The target is a glutathione S-transferase from Oceanospirillales, a member of an enzyme family known for attaching glutathione to reactive compounds. The sequence used here may be just one domain of the protein.

Target sequence: MKLYSARRAPSPRRTLMLLAEKDLQLDIIYLDLADGENLRPPFIQHNPMAKVPLLQLDDGSYLSEAAVINRYLDEYSGSPLLTGVDAASRARIDMWDRRVEFGFMLPVAHCFQHTSGYFADRMTPVPAYGEVAGQQARDFLAILQQQLQHHEYVAGDAFSVADITAVCALDFARVVKIKAGEEHPAIHAWYQRMQQRPSYSVEY

Starting binder, a 73-residue minibinder: MRRSRRARLAALAALRAYLEDFDDDDDLPPEFAELLAAAENADDDDDDVYDIMRNIFDQFLDWLLSSRRRRRR

Predicted structure:
Amino acid sequence: MKLYSARRAPSPRRTLMLLAEKDLQLDIIYLDLADGENLRPPFIQHNPMAKVPLLQLDDGSYLSEAAVINRYLDEYSGSPLLTGVDAASRARIDMWDRRVEFGFMLPVAHCFQHTSGYFADRMTPVPAYGEVAGQQARDFLAILQQQLQHHEYVAGDAFSVADITAVCALDFARVVKIKAGEEHPAIHAWYQRMQQRPSYSVEY
Amino acid sequence: MRRSRRARLAALAALRAYLEDFDDDDDLPPEFAELLAAAENADDDDDDVYDIMRNIFDQFLDWLLSSRRRRRR
Repeated sequence: MKLYSARRAPSPRRTLMLLAEKDLQLDIIYLDLADGENLRPPFIQHNPMAKVPLLQLDDGSYLSEAAVINRYLDEYSGSPLLTGVDAASRARIDMWDRRVEFGFMLPVAHCFQHTSGYFADRMTPVPAYGEVAGQQARDFLAILQQQLQHHEYVAGDAFSVADITAVCALDFARVVKIKAGEEHPAIHAWYQRMQQRPSYSVEY
Repeated sequence: MRRSRRARLAALAALRAYLEDFDDDDDLPPEFAELLAAAENADDDDDDVYDIMRNIFDQFLDWLLSSRRRRRR
């Protein structure tokens, strides 16, 4: 199996952290996103969404979306340890992973895309939308704070892919100056615990 | 595609303002000011302004993520 990644990219980091948590080794291919390698053959033929991460399976087929890749790799290791073990735990972890991805990570990405100019050669920035997205990300911090006041981890009492998504999104949010403040002490305590995990420090 | 000098300078000024707005710095590390100044003062050639901006951004992102790790040491 081969993983297509890019340096500094927060979505591929979610998969790199899962690999480290599962003690899995894969061949990793780093794309040059600045040169637009994701936008042209052969990569665009394997993923029409033009995004990383992308997993090439042993049969030569391709699987995109970090959440989907992480579920596959969790099950590939012989047990679903980070994506749940039964219907209830799988649903709760997936619910929180999707809450964090759509409610925080995607708004942070939109804020960066529309306010920074980084992608101006390949999209049309709309600064007012970027600011709305940034505020949606800031508002999500209260939801995350409330959850972590009552649970050790994002999806409950066990570490899961939802924690991986949240920590990757929080680190990336620094590029748009979005961070937990003094009103978020449960996020700070949880974040310190995430930093103690060896997977947190994986090179990406 | 070749860009006008005015468009390049406007894009670099926007990047400078973006980088200078970070709370963790009193000033950008000297290498970023030097990179921006060199790009602003370069002879007009066929270099794409977005390639120049993206290279500076990528170095900034490396610094930002690396300084987070250095703070833990």

The site spans helices and loops of the target. It includes the stretch from Phe112 to Arg122, another around Arg174, Val175 and Lys177, and Arg8 near the N-terminus. The binder meets it with helices 1 and 3.

Every structure below, and every gain, loss or lack of change, is computed rather than measured. Each mutant is built from and compared with the best design so far, called the template. Substitutions always refer to the binder.

## Positions 62 and 64

What does D62Y/L64N do to helix 3?

Result: The mutant is expected to be a weaker binder, and the starting design remains the template. Binder Asp62 forms a salt bridge with target Arg8, while Leu64 rests against target Arg174 and Val175. The mutant cannot be placed reliably, perhaps because it gives up both a charge pair and a nonpolar contact.

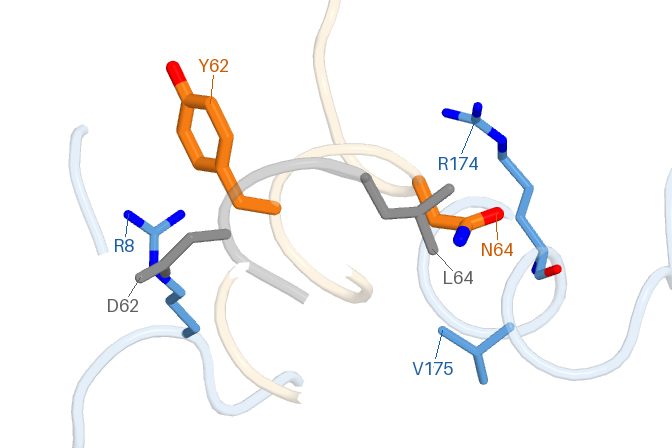
D62Y/L64N beside target Arg8, Arg174 and Val175, with old side chains in gray, new ones in orange and target residues in blue, as in all close-ups. Each close-up shows one of several predicted models, with close polar atoms joined by dashes; some don't hold up in repeat predictions, and the text doesn't count them.

## Positions 58 and 73

How does D58V/R73Q fare?

Result: The pair is predicted to be beneficial and becomes the template. In helix 3, Asp58 pairs with target Arg8 and hydrogen bonds to target Tyr118, whereas valine only grazes target Ala34 and Tyr118. Binder Arg54 moves its hydrogen bond from the backbone of target Tyr118 to that of Ala34. Position 73 has no lasting contact before or after. The contacts do not explain the gain, but the Asp58 salt bridge appears dispensable.

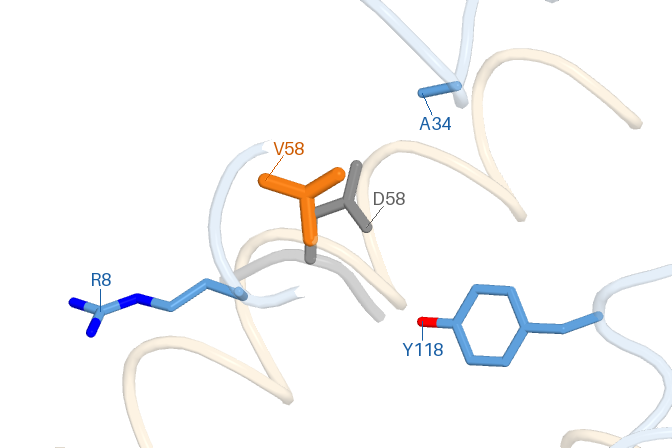
D58V with target Arg8, Ala34 and Tyr118.

## Positions 3 and 25

What happens with R3I/D25P?

Result: This mutant is less likely to bind, by the model, and is dropped. Arg3, in the binder's opening loop, lies against target Asp121, and Asp25 in helix 1 forms a salt bridge with target Lys177. No convincing complex emerges. Both substitutions remove a charge that complements its neighbor, and proline may also disturb the helix.

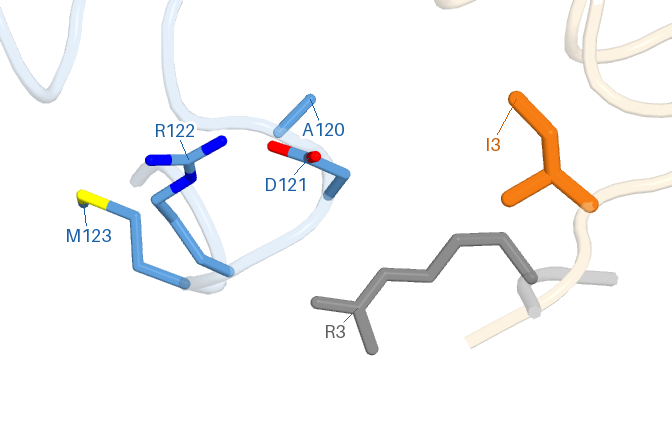
R3I near target Ala120, Asp121 and Arg122.

## Positions 54, 57 and 61

What is the effect of R54K/F57Y/L61Q, all in helix 3?

Result: A much weaker binder is expected, with no dependable placement, so the template stays. Binder Arg54 links the backbone of target Ala34 to target Asp121, Phe57 sits against target Phe112 and Tyr118, and Leu61 brushes target Arg8 and Val175. Lysine keeps the charge but may not bridge both partners, while the other substitutions add polarity to a nonpolar face.

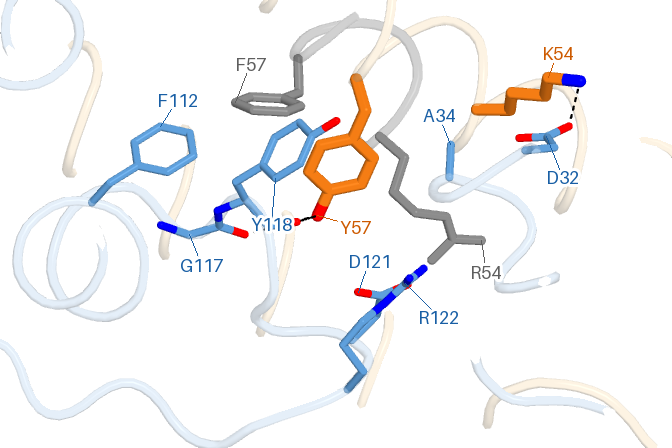
R54K/F57Y with target Ala34, Phe112, Tyr118 and Asp121.

## Positions 68 and 69

How does R68W/R69W in helix 4 compare?

Result: The change is predicted to be deleterious and is not kept. Neither binder arginine holds a steady contact, and both tryptophans settle against target Arg174. Aromatic rings often stack well on arginine, so these contacts leave the loss unexplained.

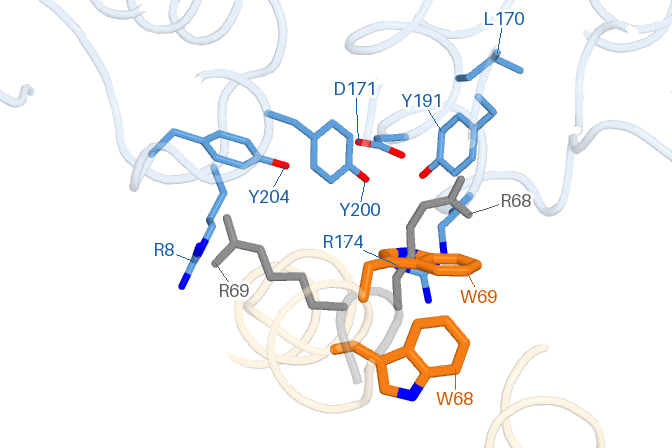
R68W/R69W near target Asp171, Arg174 and Tyr200.

## Positions 18 and 60

What follows from Y18W/F60I?

Result: By the model, binding becomes far less likely, and the template is unchanged. Tyr18 in helix 1 touches target Phe112 and Ser116 and hydrogen bonds to the backbone of target Val175. Tryptophan is bulkier and lacks the hydroxyl, which may be why no reliable complex forms. Binder Phe60 has no steady target contact but could support the fold.

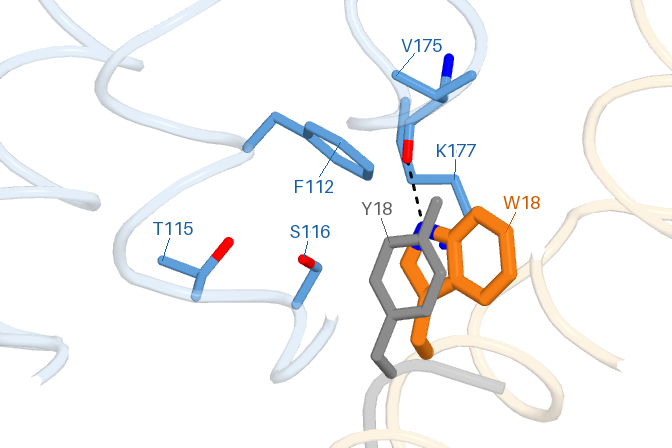
Y18W with target Phe112, Ser116 and Val175.

## Positions 50 and 53

What does Y50K/M53L change in helix 3?

Result: It is predicted to be neutral, so the template stands. Like the tyrosine it replaces, Lys50 lies against target Asp121, with no salt bridge despite the opposite charges. Position 53 loses a faint touch on target Gly117, and binder Leu64 loses a backbone hydrogen bond to target Arg174. Both mutated positions seem fairly tolerant.

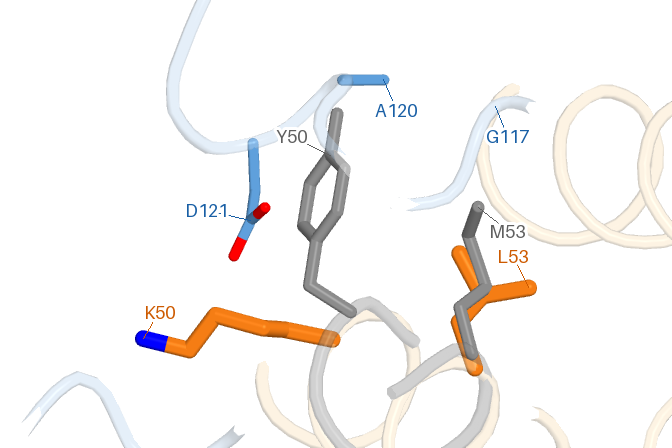
Y50K/M53L beside target Gly117, Ala120 and Asp121.

## Positions 62 and 73

Where does D62L/Q73S leave the design?

Result: It is expected to be a far weaker binder, without a credible docked structure, and is discarded. Leucine cannot reproduce the salt bridge from binder Asp62 to target Arg8. Binder Gln73 has no stable contact in this template, making position 62 the likelier cause.

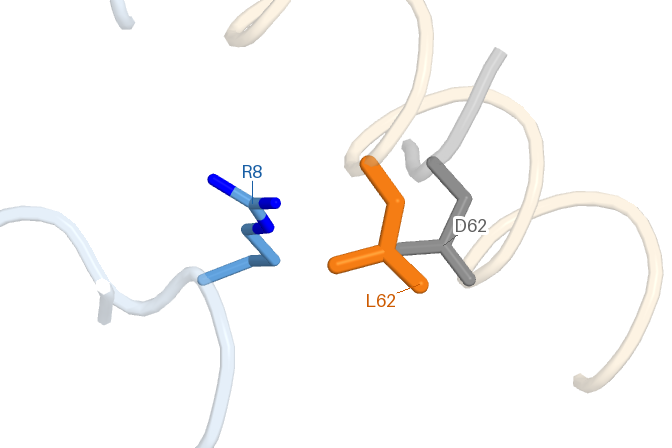
D62L next to target Arg8.

## Positions 54 and 62

How does the binder respond to R54H/D62L?

Result: The prediction is strongly deleterious, and the template is retained. Salt bridges from binder Arg54 to target Asp121 and from binder Asp62 to target Arg8 are both at stake, as histidine is short and mostly uncharged and leucine is nonpolar. The model finds no settled complex. D62L also appears in the previous mutant, so histidine's own cost is unclear.

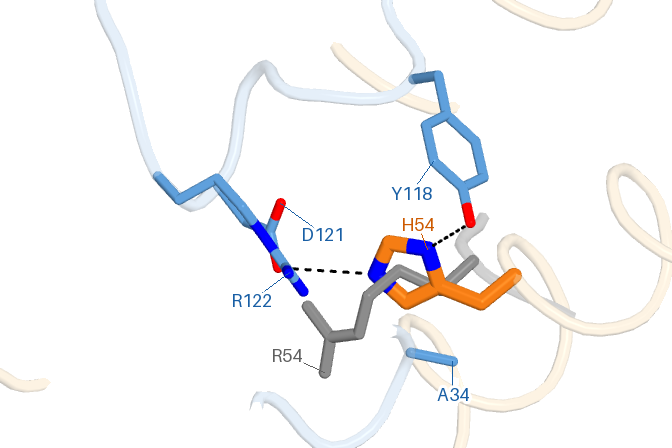
R54H with target Ala34, Asp121 and Arg122.

## Positions 15 and 60

What comes of L15F/F60N?

Result: The mutant is much less likely to bind, by the model, and is set aside. Leu15 in helix 1 just reaches target Ser116, and binder Phe60 makes no lasting target contact. With no trustworthy structure, the cause is uncertain: a ring at 15 may crowd the interface, or losing Phe60 may loosen the binder's core.

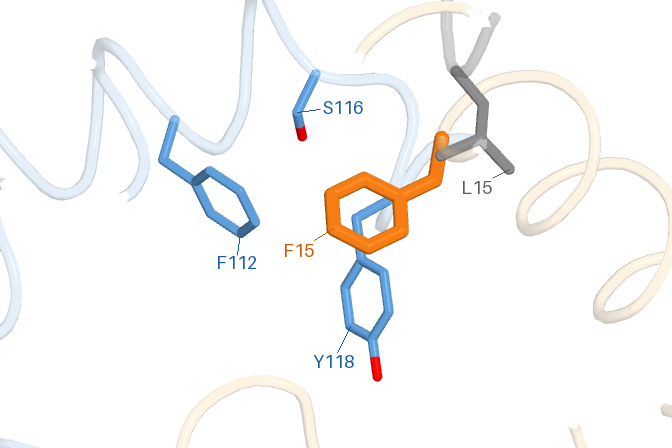
L15F near target Phe112, Ser116 and Tyr118.

## Positions 57 and 72

What does F57D/R72M bring?

Result: A large deleterious effect is predicted, with no well-defined complex, and the template holds. Binder Phe57 nestles against target Phe112 and Tyr118, where a short, charged aspartate would probably be poorly accommodated. Arg72 in helix 4 has no steady partner and is the less obvious suspect.

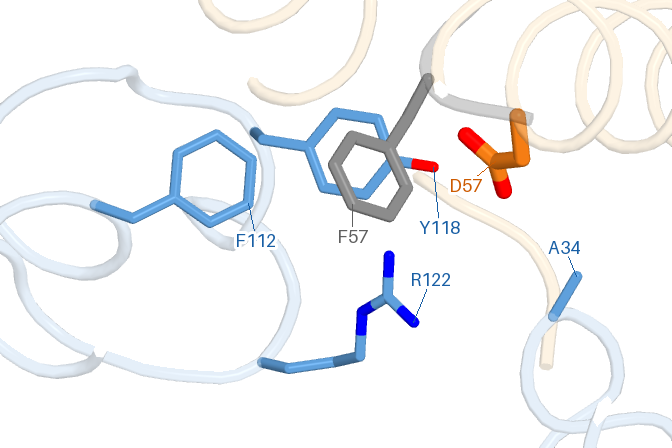
F57D with target Phe112 and Tyr118.

## Positions 25 and 54

How does D25E/R54Y turn out?

Result: This mutant is expected to be a much weaker binder and is not carried forward. It has no reliable placement. Glutamate keeps the charge that binder Asp25 offers target Lys177, though with a longer reach. Tyrosine cannot form the salt bridge from binder Arg54 to target Asp121, plausibly the larger disruption.

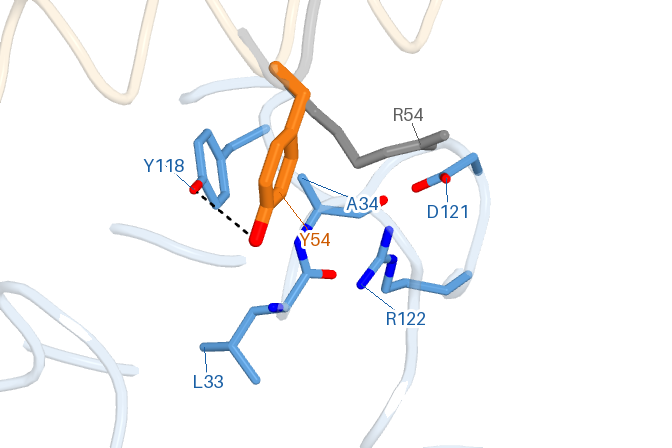
R54Y beside target Ala34, Tyr118 and Asp121.

## Positions 10, 57 and 67

What is the outcome of A10R/F57L/S67D?

Result: The mutant is expected to be a stronger binder and takes over as template. Leu57 keeps phenylalanine's contacts with target Phe112 and Tyr118, and binder Tyr18 and Met53 now reach Tyr118 too, perhaps because leucine leaves more room. In helix 4, Asp67 adds a hydrogen bond to target Ser201 where serine had no steady contact. Position 10 stays out of the interface. No substitution can be credited alone.

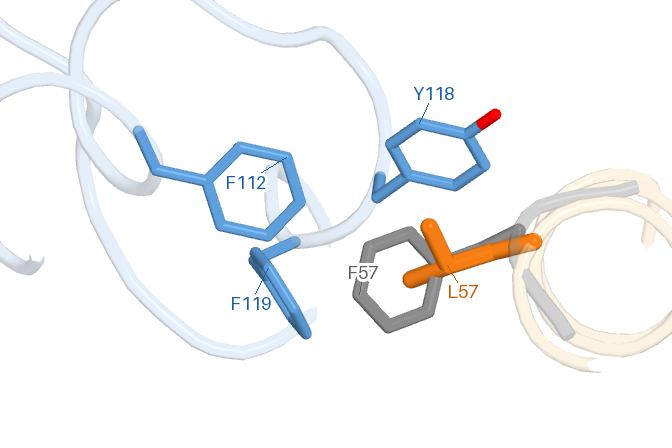
F57L with target Phe112, Tyr118 and Phe119.

## Positions 25 and 57

What happens under D25T/L57E?

Result: By the model, this mutant is far less likely to bind, and it is rejected. Threonine removes the charge pairing binder Asp25 with target Lys177, and glutamate replaces the leucine facing target Phe112 and Tyr118 with an acid. No dependable complex results, consistent with that aromatic patch preferring a nonpolar partner.

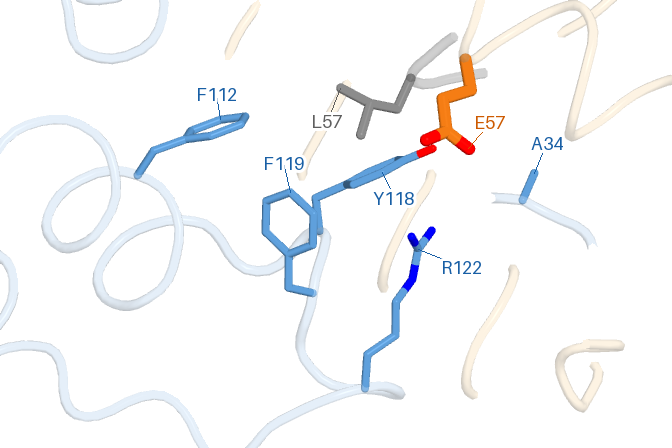
L57E near target Phe112, Tyr118 and Arg122.

## Positions 21, 64 and 65

How does D21E/L64I/L65K perform?

Result: The combination is predicted to be strongly deleterious, leaving the template in place. Binder Glu21 retains a backbone hydrogen bond to target Lys177, and Ile64 still meets target Arg174 and Val175. Position 65, however, leaves target Arg8 and Phe172, its lysine pairing with target Glu203 and touching Tyr204. The binder shifts, and its Asp67 loses the bond to target Ser201. The new salt bridge may come at the expense of a better overall fit.

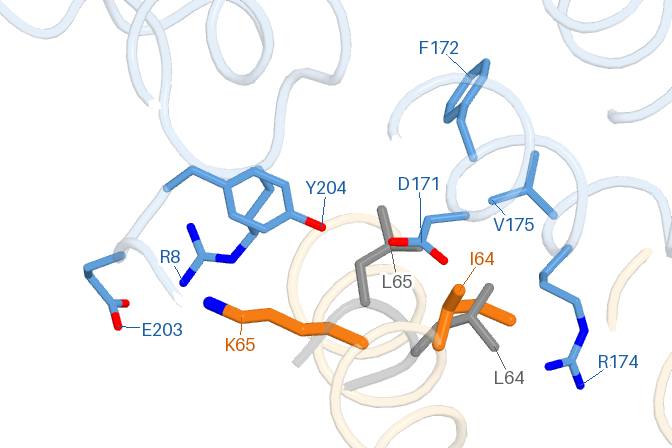
L64I/L65K among target Arg8, Phe172, Arg174, Val175 and Glu203.

## Positions 13 and 15

What does A13R/L15I do in helix 1?

Result: The pair is predicted to be beneficial and is adopted as the template. Binder position 13 has no steady contact as either residue. Position 15 moves from target Tyr118 to Gly117, while binder Leu61 gains contact with Tyr118 and Asp62 adds a backbone hydrogen bond to target Arg8. Binder Tyr18 and Tyr50 give up some packing. A subtle reseating may explain the gain, though the two substitutions cannot be separated.

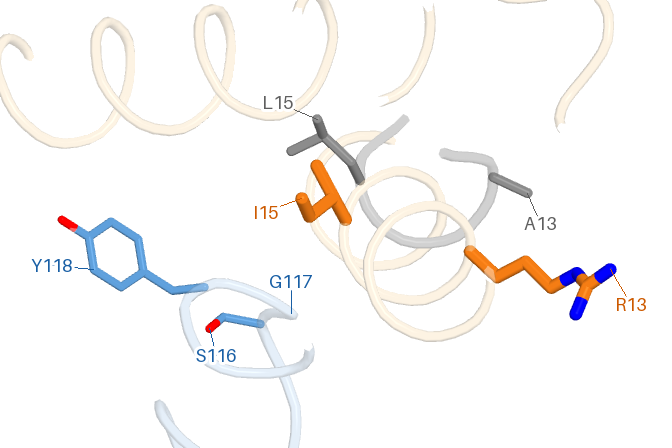
A13R/L15I with target Ser116, Gly117 and Tyr118.

## Positions 3 and 64

What is the effect of R3Y/L64Y?

Result: A weaker binder is expected, and the template is kept. Binder Arg3 hydrogen bonds to the backbone of target Asp121, whereas Tyr3 bonds to that of Arg122 and lies against Ala120 and Asp121. Tyr64 keeps leucine's partners, target Arg174 and Val175, but binder Arg70 loses its hold on Arg174. That loss may outweigh the relief of like-charge neighbors at binder positions 3 and 70.

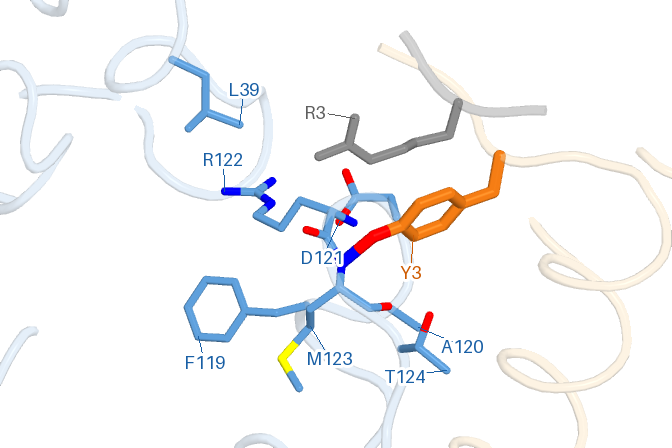
R3Y beside target Ala120, Asp121 and Arg122.

## What this target wants

The best design carries D58V/R73Q, A10R/F57L/S67D and A13R/L15I. It is expected to be a much stronger binder than the starting design, and its interface is modelled with confidence.

Final binder: MRRSRRARLRALRAIRAYLEDFDDDDDLPPEFAELLAAAENADDDDDDVYDIMRNILVQFLDWLLSDRRRRRQ

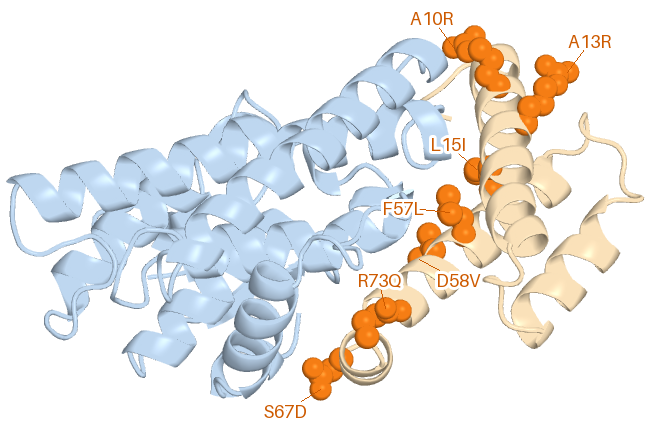
The whole final complex, with the target in pale blue, the binder in pale orange and side chains that differ from the start as orange spheres.

The predictions favor a nonpolar face on helix 3, with binder Leu57, Leu61, Leu64 and Leu65 covering target Phe112, Tyr118, Phe172 and Val175. On helix 1, Ile15 meets target Gly117, Phe22 rests on target Val175 and Lys177, and Tyr18 offers a hydrogen bond to the Val175 backbone.

Around this center, they favor matched charges: binder Arg54 for target Asp121, Asp62 for target Arg8, and Asp21 and Asp25 for target Lys177. Binder Arg3 also contacts target Asp121, and helix 4 extends the interface, with Arg70 pairing with target Asp171 and Asp67 meeting Ser201.

Because substitutions come in groups, the warnings are inferences. The predictions argue against replacing binder Arg54, Asp62, Asp25 or Leu64, placing polar or acidic side chains at 57, enlarging 15 or 18, and removing Phe60 despite its lack of steady target contact. They also give no reason to add tryptophans or salt bridges for their own sake, since a new contact can accompany a weaker predicted binder.